The binder covers a patch on a HEPN domain-containing protein from Pedobacter, made of two helical stretches and nearby loop residues. The patch mixes nonpolar side chains with charged and polar ones, and the binder, a 65-residue minibinder, meets it with its second and third helices and adjoining loops. All structures and outcomes here are computed, so any change in binding is predicted, not measured.

Target sequence: MQAHLNQALHNENFVAECCNNYPDNYFDWKVTATFYTALHLLRAFCEKREVDPGNTHYDIANSFDPRRCNNRPITQVPNFLWRSYSQIQKYSEQARYDVFLDHEVENEIQRENFKHCLILLKGLRDYFSQQGVPCVSEDAA

Starting binder: QIELTAEQAIDILYQNFTDEEIEFVKDHFLDPERNKGYTAEENLRDFIRFISYAGGPYIEAYLAQ

Modelled complex:
């Protein structure tokens, strides 16, 4: 559990530094790092629940997506959690697609996607925290 | 955890989130065209549940009104 929490914090710190130093750029990387924050929080949650969602994004979907697991997820979660996580994952996949749009248009799209990821992550983080999986700073002093 | 009514969740959303955030949350959870795999009841339940977590810092102040 702690290794995933440390990695989630590491990714959040990167996003914070990137926002601080590059407020109007690198939204594709910000989205990607935000997704991996959510991924590591979910994996920490799975470790706390003593379940193994497997090693791939496909395995995680098979473990939690109601349509793939026939409404029998590997552990009980509120439905909004999968709806939020899967949307963050979709935004991350979009950030990595090789779709040639106008660079200014692409930057606007990724900026909006990043803002959406942050609001969805807020709901996930609060839920996981209440379940005993907080995102804890390694450097908390 | 406090269970919110739909009206309370909507009020917390409109009072404490930016216009862009409000539009997105409504589209993601409540718009039937964006959410064809869910019933209107499921959408509303999931929206309320989402606000009870993401809107958590605002709930106490809202209920004290």
């Amino acid at each position: 559990m702690q290794a995933h929490l440390n990695q989630a914090l590491h990714n959040e710190n990167f996003v914070a530094e990137c926002c601080n130093n590059y407020p109007d750029n690198y939204f594709d990387w910000k989205v990607t790092a935000t997704f991996y924050t959510a991924l590591h929080l979910l994996r920490a949650f799975c470790e706390k629940r003593e379940v193994d969602p497997g090693n791939t994004h496909y395995d995680i979907a098979n473990s939690f997506d109601p349509r793939r697991c026939n409404n029998r997820p590997i552990t009980q979660v509120p439905n909004f959690l999968w709806r939020s996580y899967s949307q963050i994952q979709k935004y991350s996949e979009q950030a990595r697609y090789d779709v040639f749009l106008d660079h200014e248009v692409e930057n606007e799209i990724q900026r909006e996607n990043f803002k959406h990821c942050l609001i969805l992550l807020k709901g996930l983080r609060d839920y996981f925290s209440q379940q005993g999986v907080p995102c804890v700073s390694e450097d908390a002093a | 955890q406090i269970e919110l009514t739909a009206e309370q969740a909507i009020d917390i959303l409109y009072q404490n989130f930016t216009d862009e955030e409000i539009e997105f949350v409504k589209d993601h959870f409540l718009d039937p065209e964006r959410n064809k795999g869910y019933t209107a009841e499921e959408n509303l339940r999931d929206f309320i549940r989402f606000i009870s977590y993401a809107g958590g810092p605002y709930i106490e102040a809202y209920l004290a009104q």

One of the target's helical stretches presents Asn79, Phe80, Arg83 and Gln87, with Arg67 and Pro78 in loops close by. The other runs from Glu112 to Gln130 and includes Ile119, Leu120, Gly123 and Asp126. Each trial is compared with the baseline, the best design up to that point.

## Trial 1: Arg45

Methionine in place of the binder's Arg45 ranks worse. The arginine, in helix 3, only grazes the target's Asn79, and methionine makes no lasting contact. So small a loss hardly explains the result; the charge may matter within the binder itself.

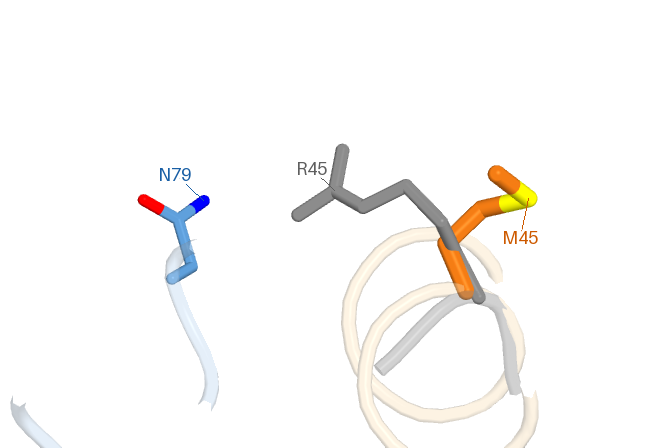
Methionine in place of Arg45 near Asn79, with the old side chain gray, the new one orange and the target's residues blue. Here and below, any dashes link polar atoms that lie close in one sampled model; only those that persist from model to model count as bonds in the text.

## Trial 2: Gly37

Tryptophan in place of the binder's Gly37 is predicted to be tolerated, ranking about level with the baseline. The loop glycine just brushes the target's Arg67, whereas the indole lies against it. Aromatic rings often pair well with arginine, but this added contact brings no evident gain, and glycine stays.

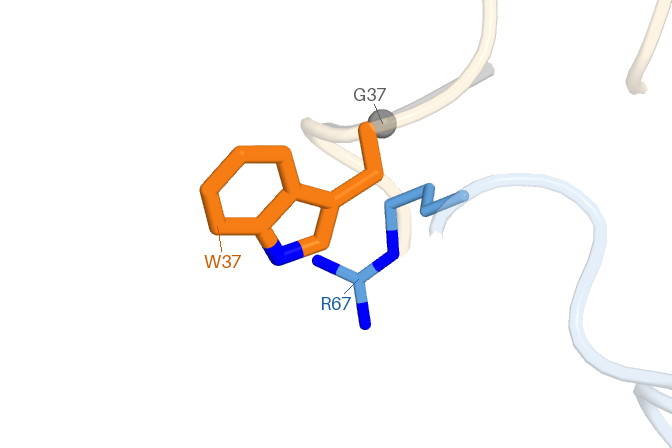
Tryptophan in place of Gly37, beside the target's Arg67.

## Trial 3: Phe24

Valine in place of the binder's Phe24 is disfavored by the calculation. From helix 2, the phenylalanine covers the target's His116, Ile119 and Leu120, while valine falls short of Leu120. The binder's Phe50 also loses Leu120, and its His28 gives up a hydrogen bond to the target's Arg83 backbone. New contacts from the binder's Glu21 and His28 apparently do not make up for the missing ring.

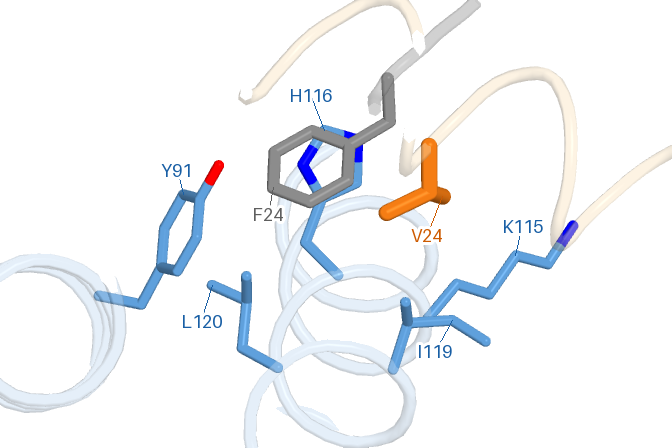
Valine in place of Phe24, with the target's His116, Ile119 and Leu120.

## Trial 4: Phe29

Aspartate in place of the binder's Phe29 is predicted to be severely damaging. This helix 2 residue rests against the target's Phe80 and Arg83 and makes a backbone hydrogen bond to the latter. The variant cannot be placed reliably on the target. Even with an arginine nearby, a carboxylate is probably a poor replacement for a ring in nonpolar packing.

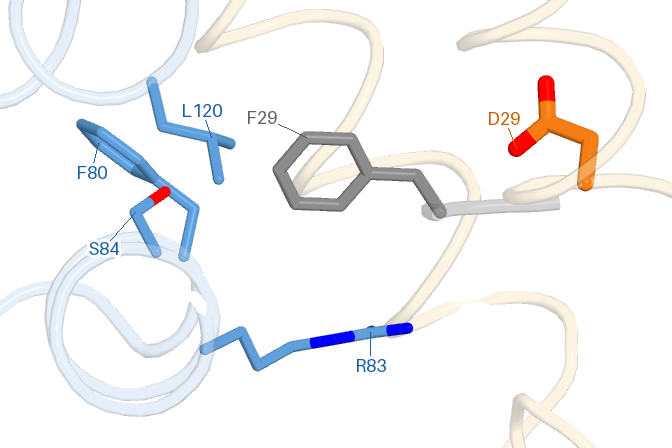
Aspartate in place of Phe29, overlaid on the baseline pose near the target's Phe80 and Arg83.

## Trial 5: Val25

With glutamate in place of the binder's Val25, the design ranks far worse. The valine, in helix 2, has only slight contact with the target's Ile119, yet the variant has no dependable binding mode. A charge here may be partly buried, either in the binder's core or against the target's nonpolar surface.

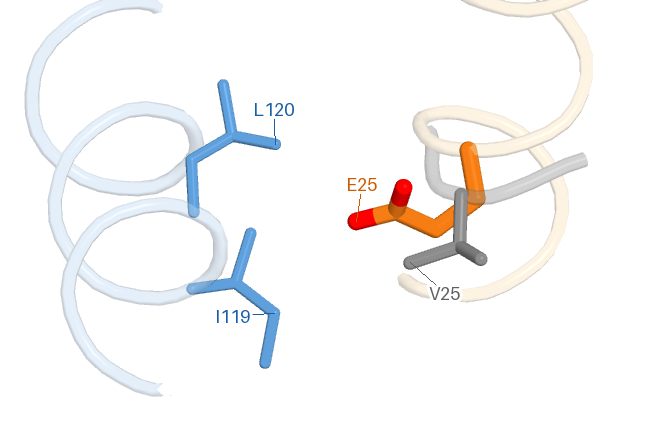
Glutamate in place of Val25, overlaid on the baseline pose near the target's Ile119 and Leu120.

## Trial 6: Ala54

The calculation strongly disfavors glutamate in place of the binder's Ala54. The alanine, in helix 3, sits against the target's Lys122. One might expect a salt bridge from the glutamate, but no trustworthy complex emerges. The site may be too tight for a long, charged side chain.

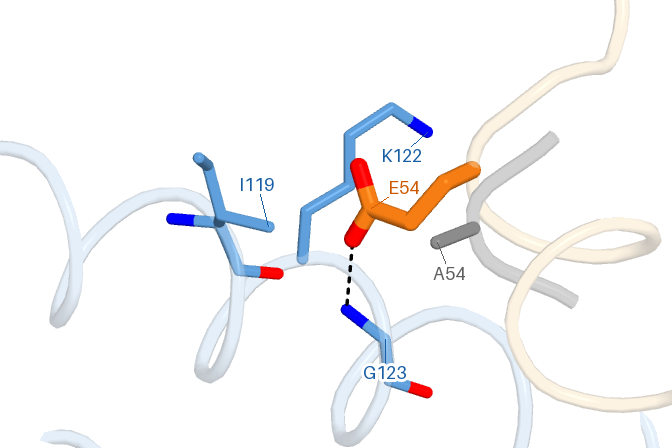
Glutamate in place of Ala54, with the target's Ile119, Lys122 and Gly123.

## Trial 7: Phe24

Methionine in place of the binder's Phe24 ranks far worse. The ring's contacts with the target's His116, Ile119 and Leu120 give way to an uncertain pose. Methionine is nonpolar and long enough to reach, so the flat, rigid shape of phenylalanine may be what counts.

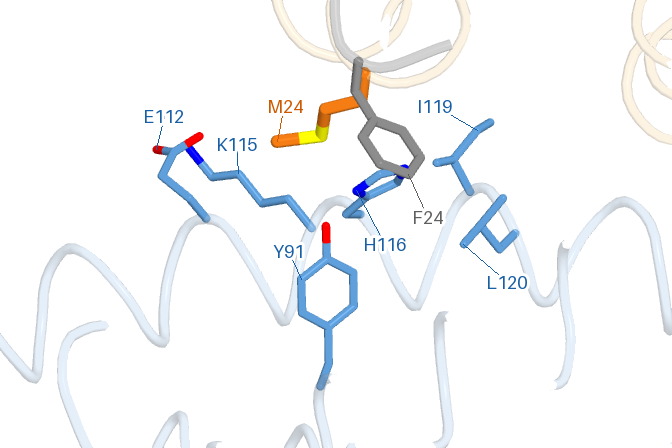
Methionine in place of Phe24, facing the target's His116, Ile119 and Leu120.

## Trial 8: Tyr38

Glutamine in place of the binder's Tyr38 is predicted to be very damaging. The loop tyrosine lies against the target's Arg83, and without it the calculation finds no convincing complex. An amide lacks the broad aromatic face that suits an arginine, and the ring may also help hold the binder's loop in shape.

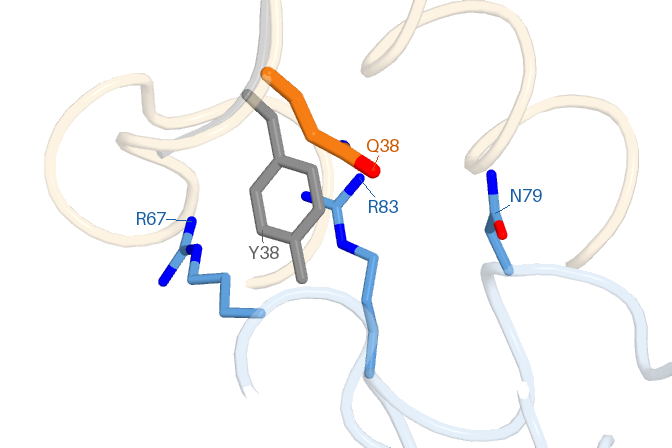
Glutamine in place of Tyr38, overlaid on the baseline pose near the target's Arg67, Asn79 and Arg83.

## Trial 9: Phe24

Leucine in place of the binder's Phe24 is heavily disfavored. Where phenylalanine spans the target's His116, Ile119 and Leu120, leucine leaves the binder without a well-defined position. Taken with valine and methionine, this suggests that hydrophobicity alone is not enough. The contacts do not explain why valine, the smallest of them, loses least.

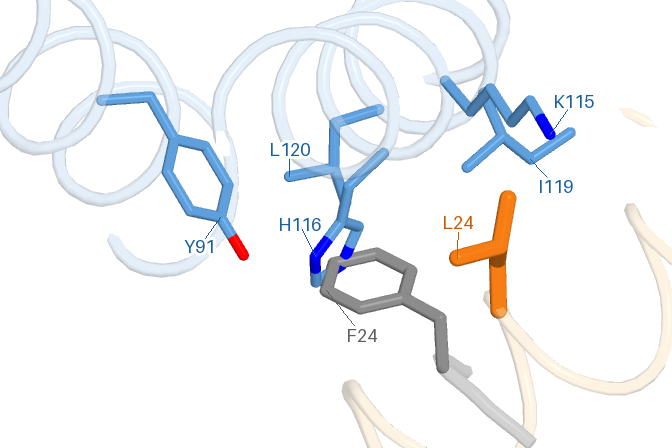
Leucine in place of Phe24, with the target's His116, Ile119 and Leu120.

## Trial 10: His28 and Gly56

Phenylalanine in place of the binder's His28, together with serine in place of its Gly56, is predicted to be advantageous. The histidine, in helix 2, hydrogen-bonds to the backbone of the target's Arg83 and touches Gln87. Phenylalanine trades that bond for broader packing across Arg83, Ser84, Gln87 and Leu120, bridging the two helical stretches. In helix 3, where glycine has no consistent contact, the serine hydroxyl bonds to the target's Asp126. Meanwhile the binder's Phe29 and Asp46 lose their packing against Arg83.

Either edit could account for the gain, and neither is tested alone. Both enter the baseline.

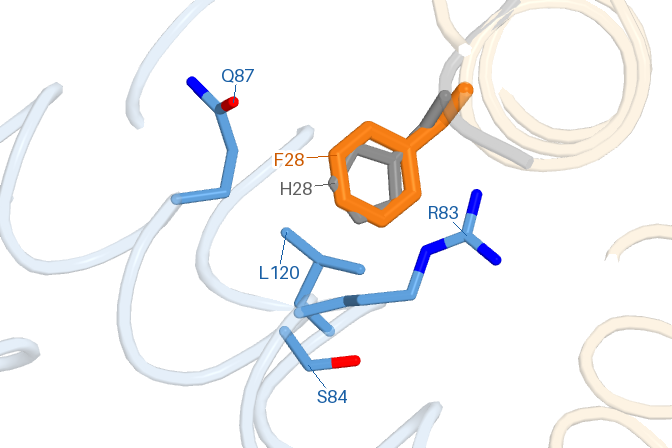
Phenylalanine in place of His28, with the target's Arg83, Ser84, Gln87 and Leu120.

## Trial 11: Phe17

Leucine in place of the binder's Phe17 ranks far below the new baseline. From its loop, the phenylalanine leans on the target's Ile119, and the leucine variant yields no reliable arrangement. The larger ring may be needed both to cover Ile119 and to brace the neighboring part of the binder.

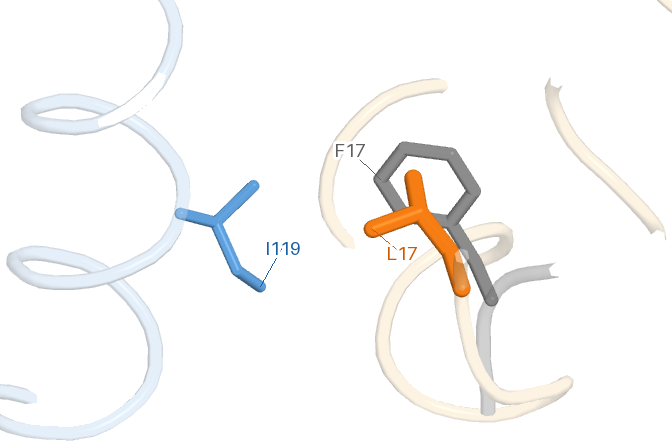
Leucine in place of Phe17, beside the target's Ile119.

## Trial 12: Arg49

The design ranks worse with phenylalanine in place of the binder's Arg49. Both side chains reach from helix 3 to the target's Phe80, so the ring finds no new partner, and the contacts leave the drop unexplained. Arginine may suit this position because it combines a nonpolar stem with a tip that can stay in water.

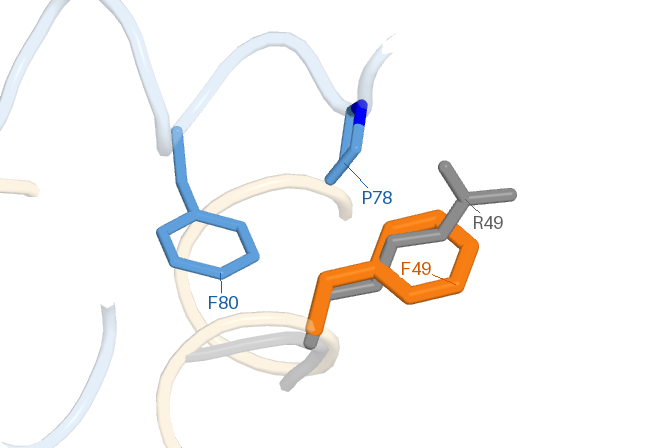
Phenylalanine in place of Arg49, with the target's Pro78 and Phe80.

## Trial 13: Phe24

Methionine in place of the binder's Phe24, now alongside Phe28 and Ser56, is again predicted to be highly damaging. Removing the ring from the target's His116, Ile119 and Leu120 once more leaves the complex ill-defined. The added phenylalanine at position 28 evidently cannot stand in for it.

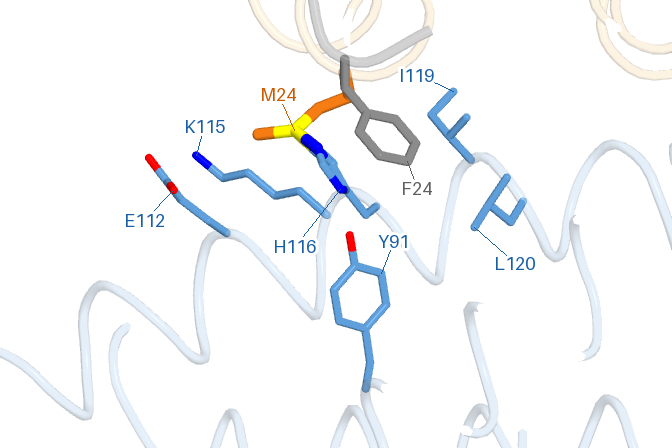
Methionine in place of Phe24, near the target's His116, Ile119 and Leu120.

## Trial 14: Glu42

Leucine in place of the binder's Glu42 is strongly disfavored. The glutamate, in helix 3, makes only glancing contact with the target's Arg83, but the variant has no credible pose. Charges act beyond direct contact, so the acid may help offset this positive part of the target.

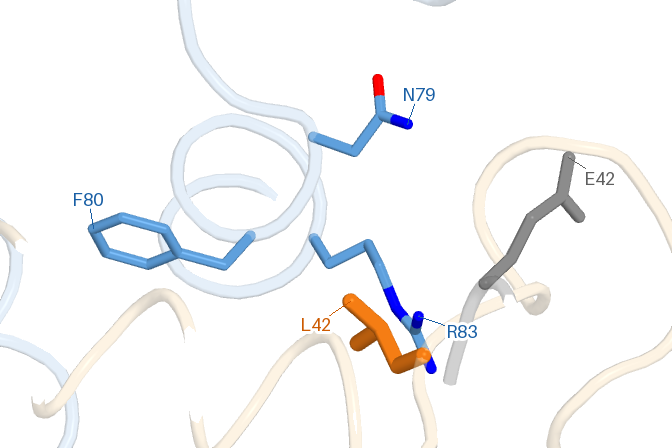
Leucine in place of Glu42, overlaid on the baseline pose near the target's Asn79, Phe80 and Arg83.

## Trial 15: Glu42

Tyrosine in place of the binder's Glu42 ranks far worse. The faint contact with the target's Arg83 is again replaced by an uncertain placement. Since an aliphatic and an aromatic residue both fare badly, the lost charge is a plausible common cause, though a role in the binder's own fold is also possible.

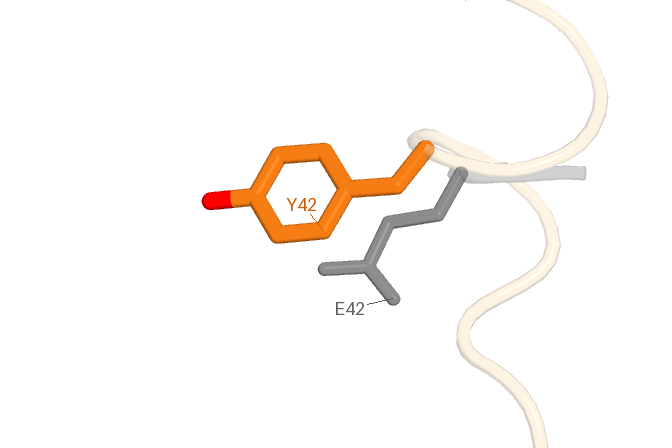
Tyrosine in place of Glu42, overlaid on the baseline pose, with no target residue close enough to draw.

## Trial 16: Asn35

The calculation favors aspartate in place of the binder's Asn35. The loop asparagine hydrogen-bonds to the target's Arg83, whereas aspartate forms a salt bridge with Arg67. In addition, the binder's Phe28 gains a backbone hydrogen bond to Arg83, and its Phe29 reaches the target's Leu120. Adding negative charge with almost no change in size probably suits a corner flanked by arginines. Asp35 is carried forward.

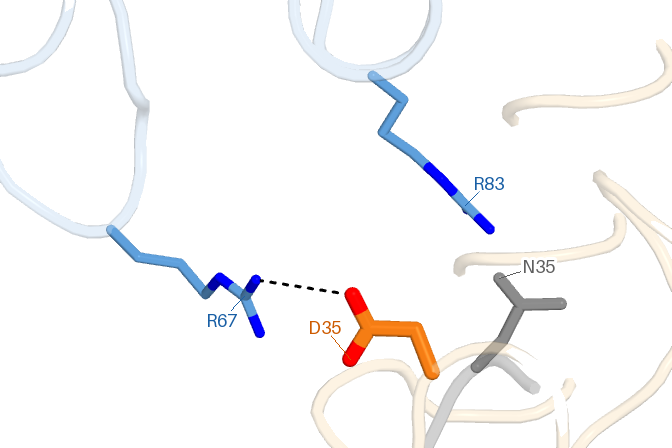
Aspartate in place of Asn35, with the target's Arg67 and Arg83.

## Trial 17: Tyr53

Histidine in place of the binder's Tyr53 ranks better. From helix 3, tyrosine lies across the target's Phe80, Gly123, Asp126, Tyr127 and Gln130. The smaller ring lets go of Gln130, keeps the rest and adds a hydrogen bond to Asp126. Farther off, the backbone of the binder's Gly37 now bonds to the target's Arg67. Histidine seems to preserve the flat packing while placing a donor within reach of the carboxylate, and it joins the baseline.

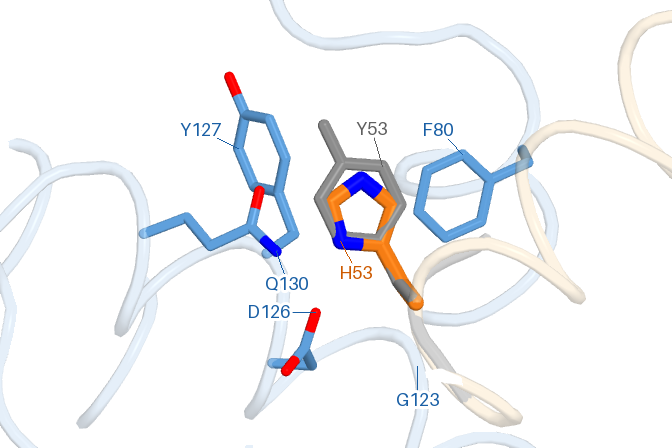
Histidine in place of Tyr53, with the target's Phe80, Gly123, Asp126, Tyr127 and Gln130.

## Trial 18: Ser52

Isoleucine in place of the binder's Ser52 is predicted to be severely damaging. The serine, in helix 3, skims the target's Asp126, while isoleucine has no stable partner on the target. Elsewhere the binder's Phe17, Glu21 and Phe29 gain contacts with the target's Lys122, Ile119 and Arg83, respectively. These changes do not account for so large a drop; a bulky, branched side chain may disturb the binder's helix.

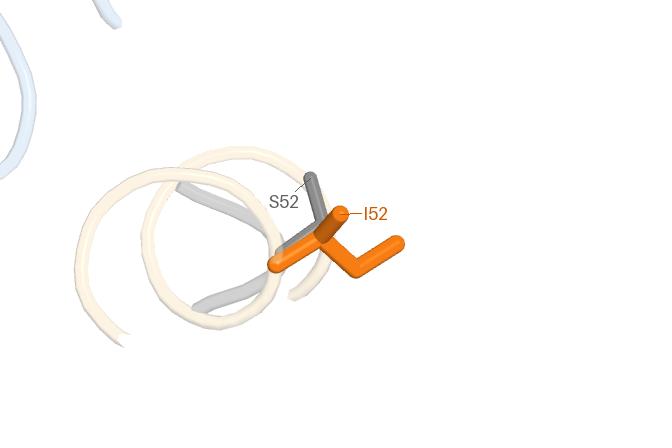
Isoleucine in place of Ser52, with no target residue close enough to draw.

## Trial 19: Asp46

Tryptophan in place of the binder's Asp46 ranks far worse. This helix 3 aspartate forms a salt bridge with the target's Arg83, hydrogen-bonds to Asn79 and sits against Asn79 and Phe80. With tryptophan, no dependable complex is found. The edit removes the charge pair and probably crowds a closely fitted site as well.

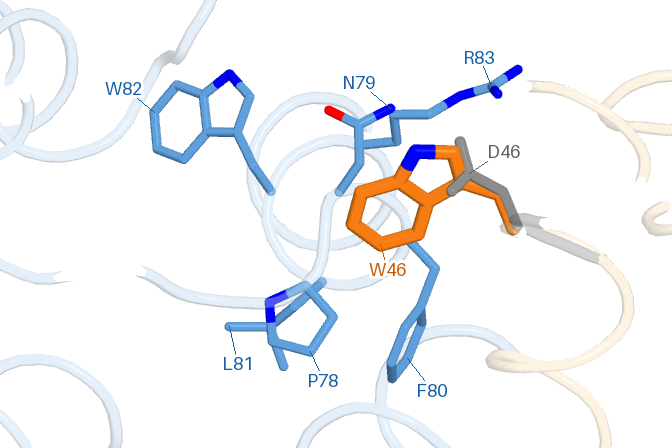
Tryptophan in place of Asp46, overlaid on the baseline pose near the target's Asn79, Phe80 and Arg83.

## The resulting design and its target

The best design overall carries Phe28, Asp35, His53 and Ser56. It ranks far better than the start, and its interface is predicted with confidence.

Final binder: QIELTAEQAIDILYQNFTDEEIEFVKDFFLDPERDKGYTAEENLRDFIRFISHAGSPYIEAYLAQ

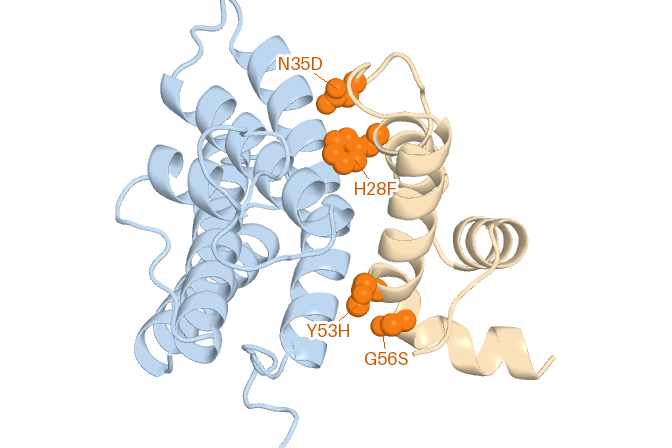
The whole final complex, with the target pale blue, the binder pale orange and side chains that differ from the start shown as orange spheres.

The predictions favor aromatic cover over the target's Phe80, His116, Ile119 and Leu120. The binder supplies it through Phe17, Phe24, Phe28, Phe29 and Phe50. Position 24 has the firmest evidence, since every aliphatic replacement tried ranks worse, whereas Phe50 is untested and Phe28 is tested only together with Ser56.

Around the target's Arg67 and Arg83, the calculation favors acids at binder positions 35, 42 and 46 and the ring of Tyr38, with Asn43 adding a hydrogen bond to Arg83. The Asp46 salt bridge is present in the final model, but the one from Asp35 is not, so that residue may help through its overall charge. Toward the other end of the patch, the target's Asp126 takes hydrogen bonds from compact polar side chains, the binder's His53 and Ser56.

The predictions argue against acids at the binder's nonpolar positions 25, 29 and 54, bulky replacements for Asp46 or Ser52, and hydrophobic substitutes for Glu42, Arg45 or Arg49. Light contact with the target does not make a position safe to change, and extra contact, as with tryptophan at position 37, need not improve predicted binding.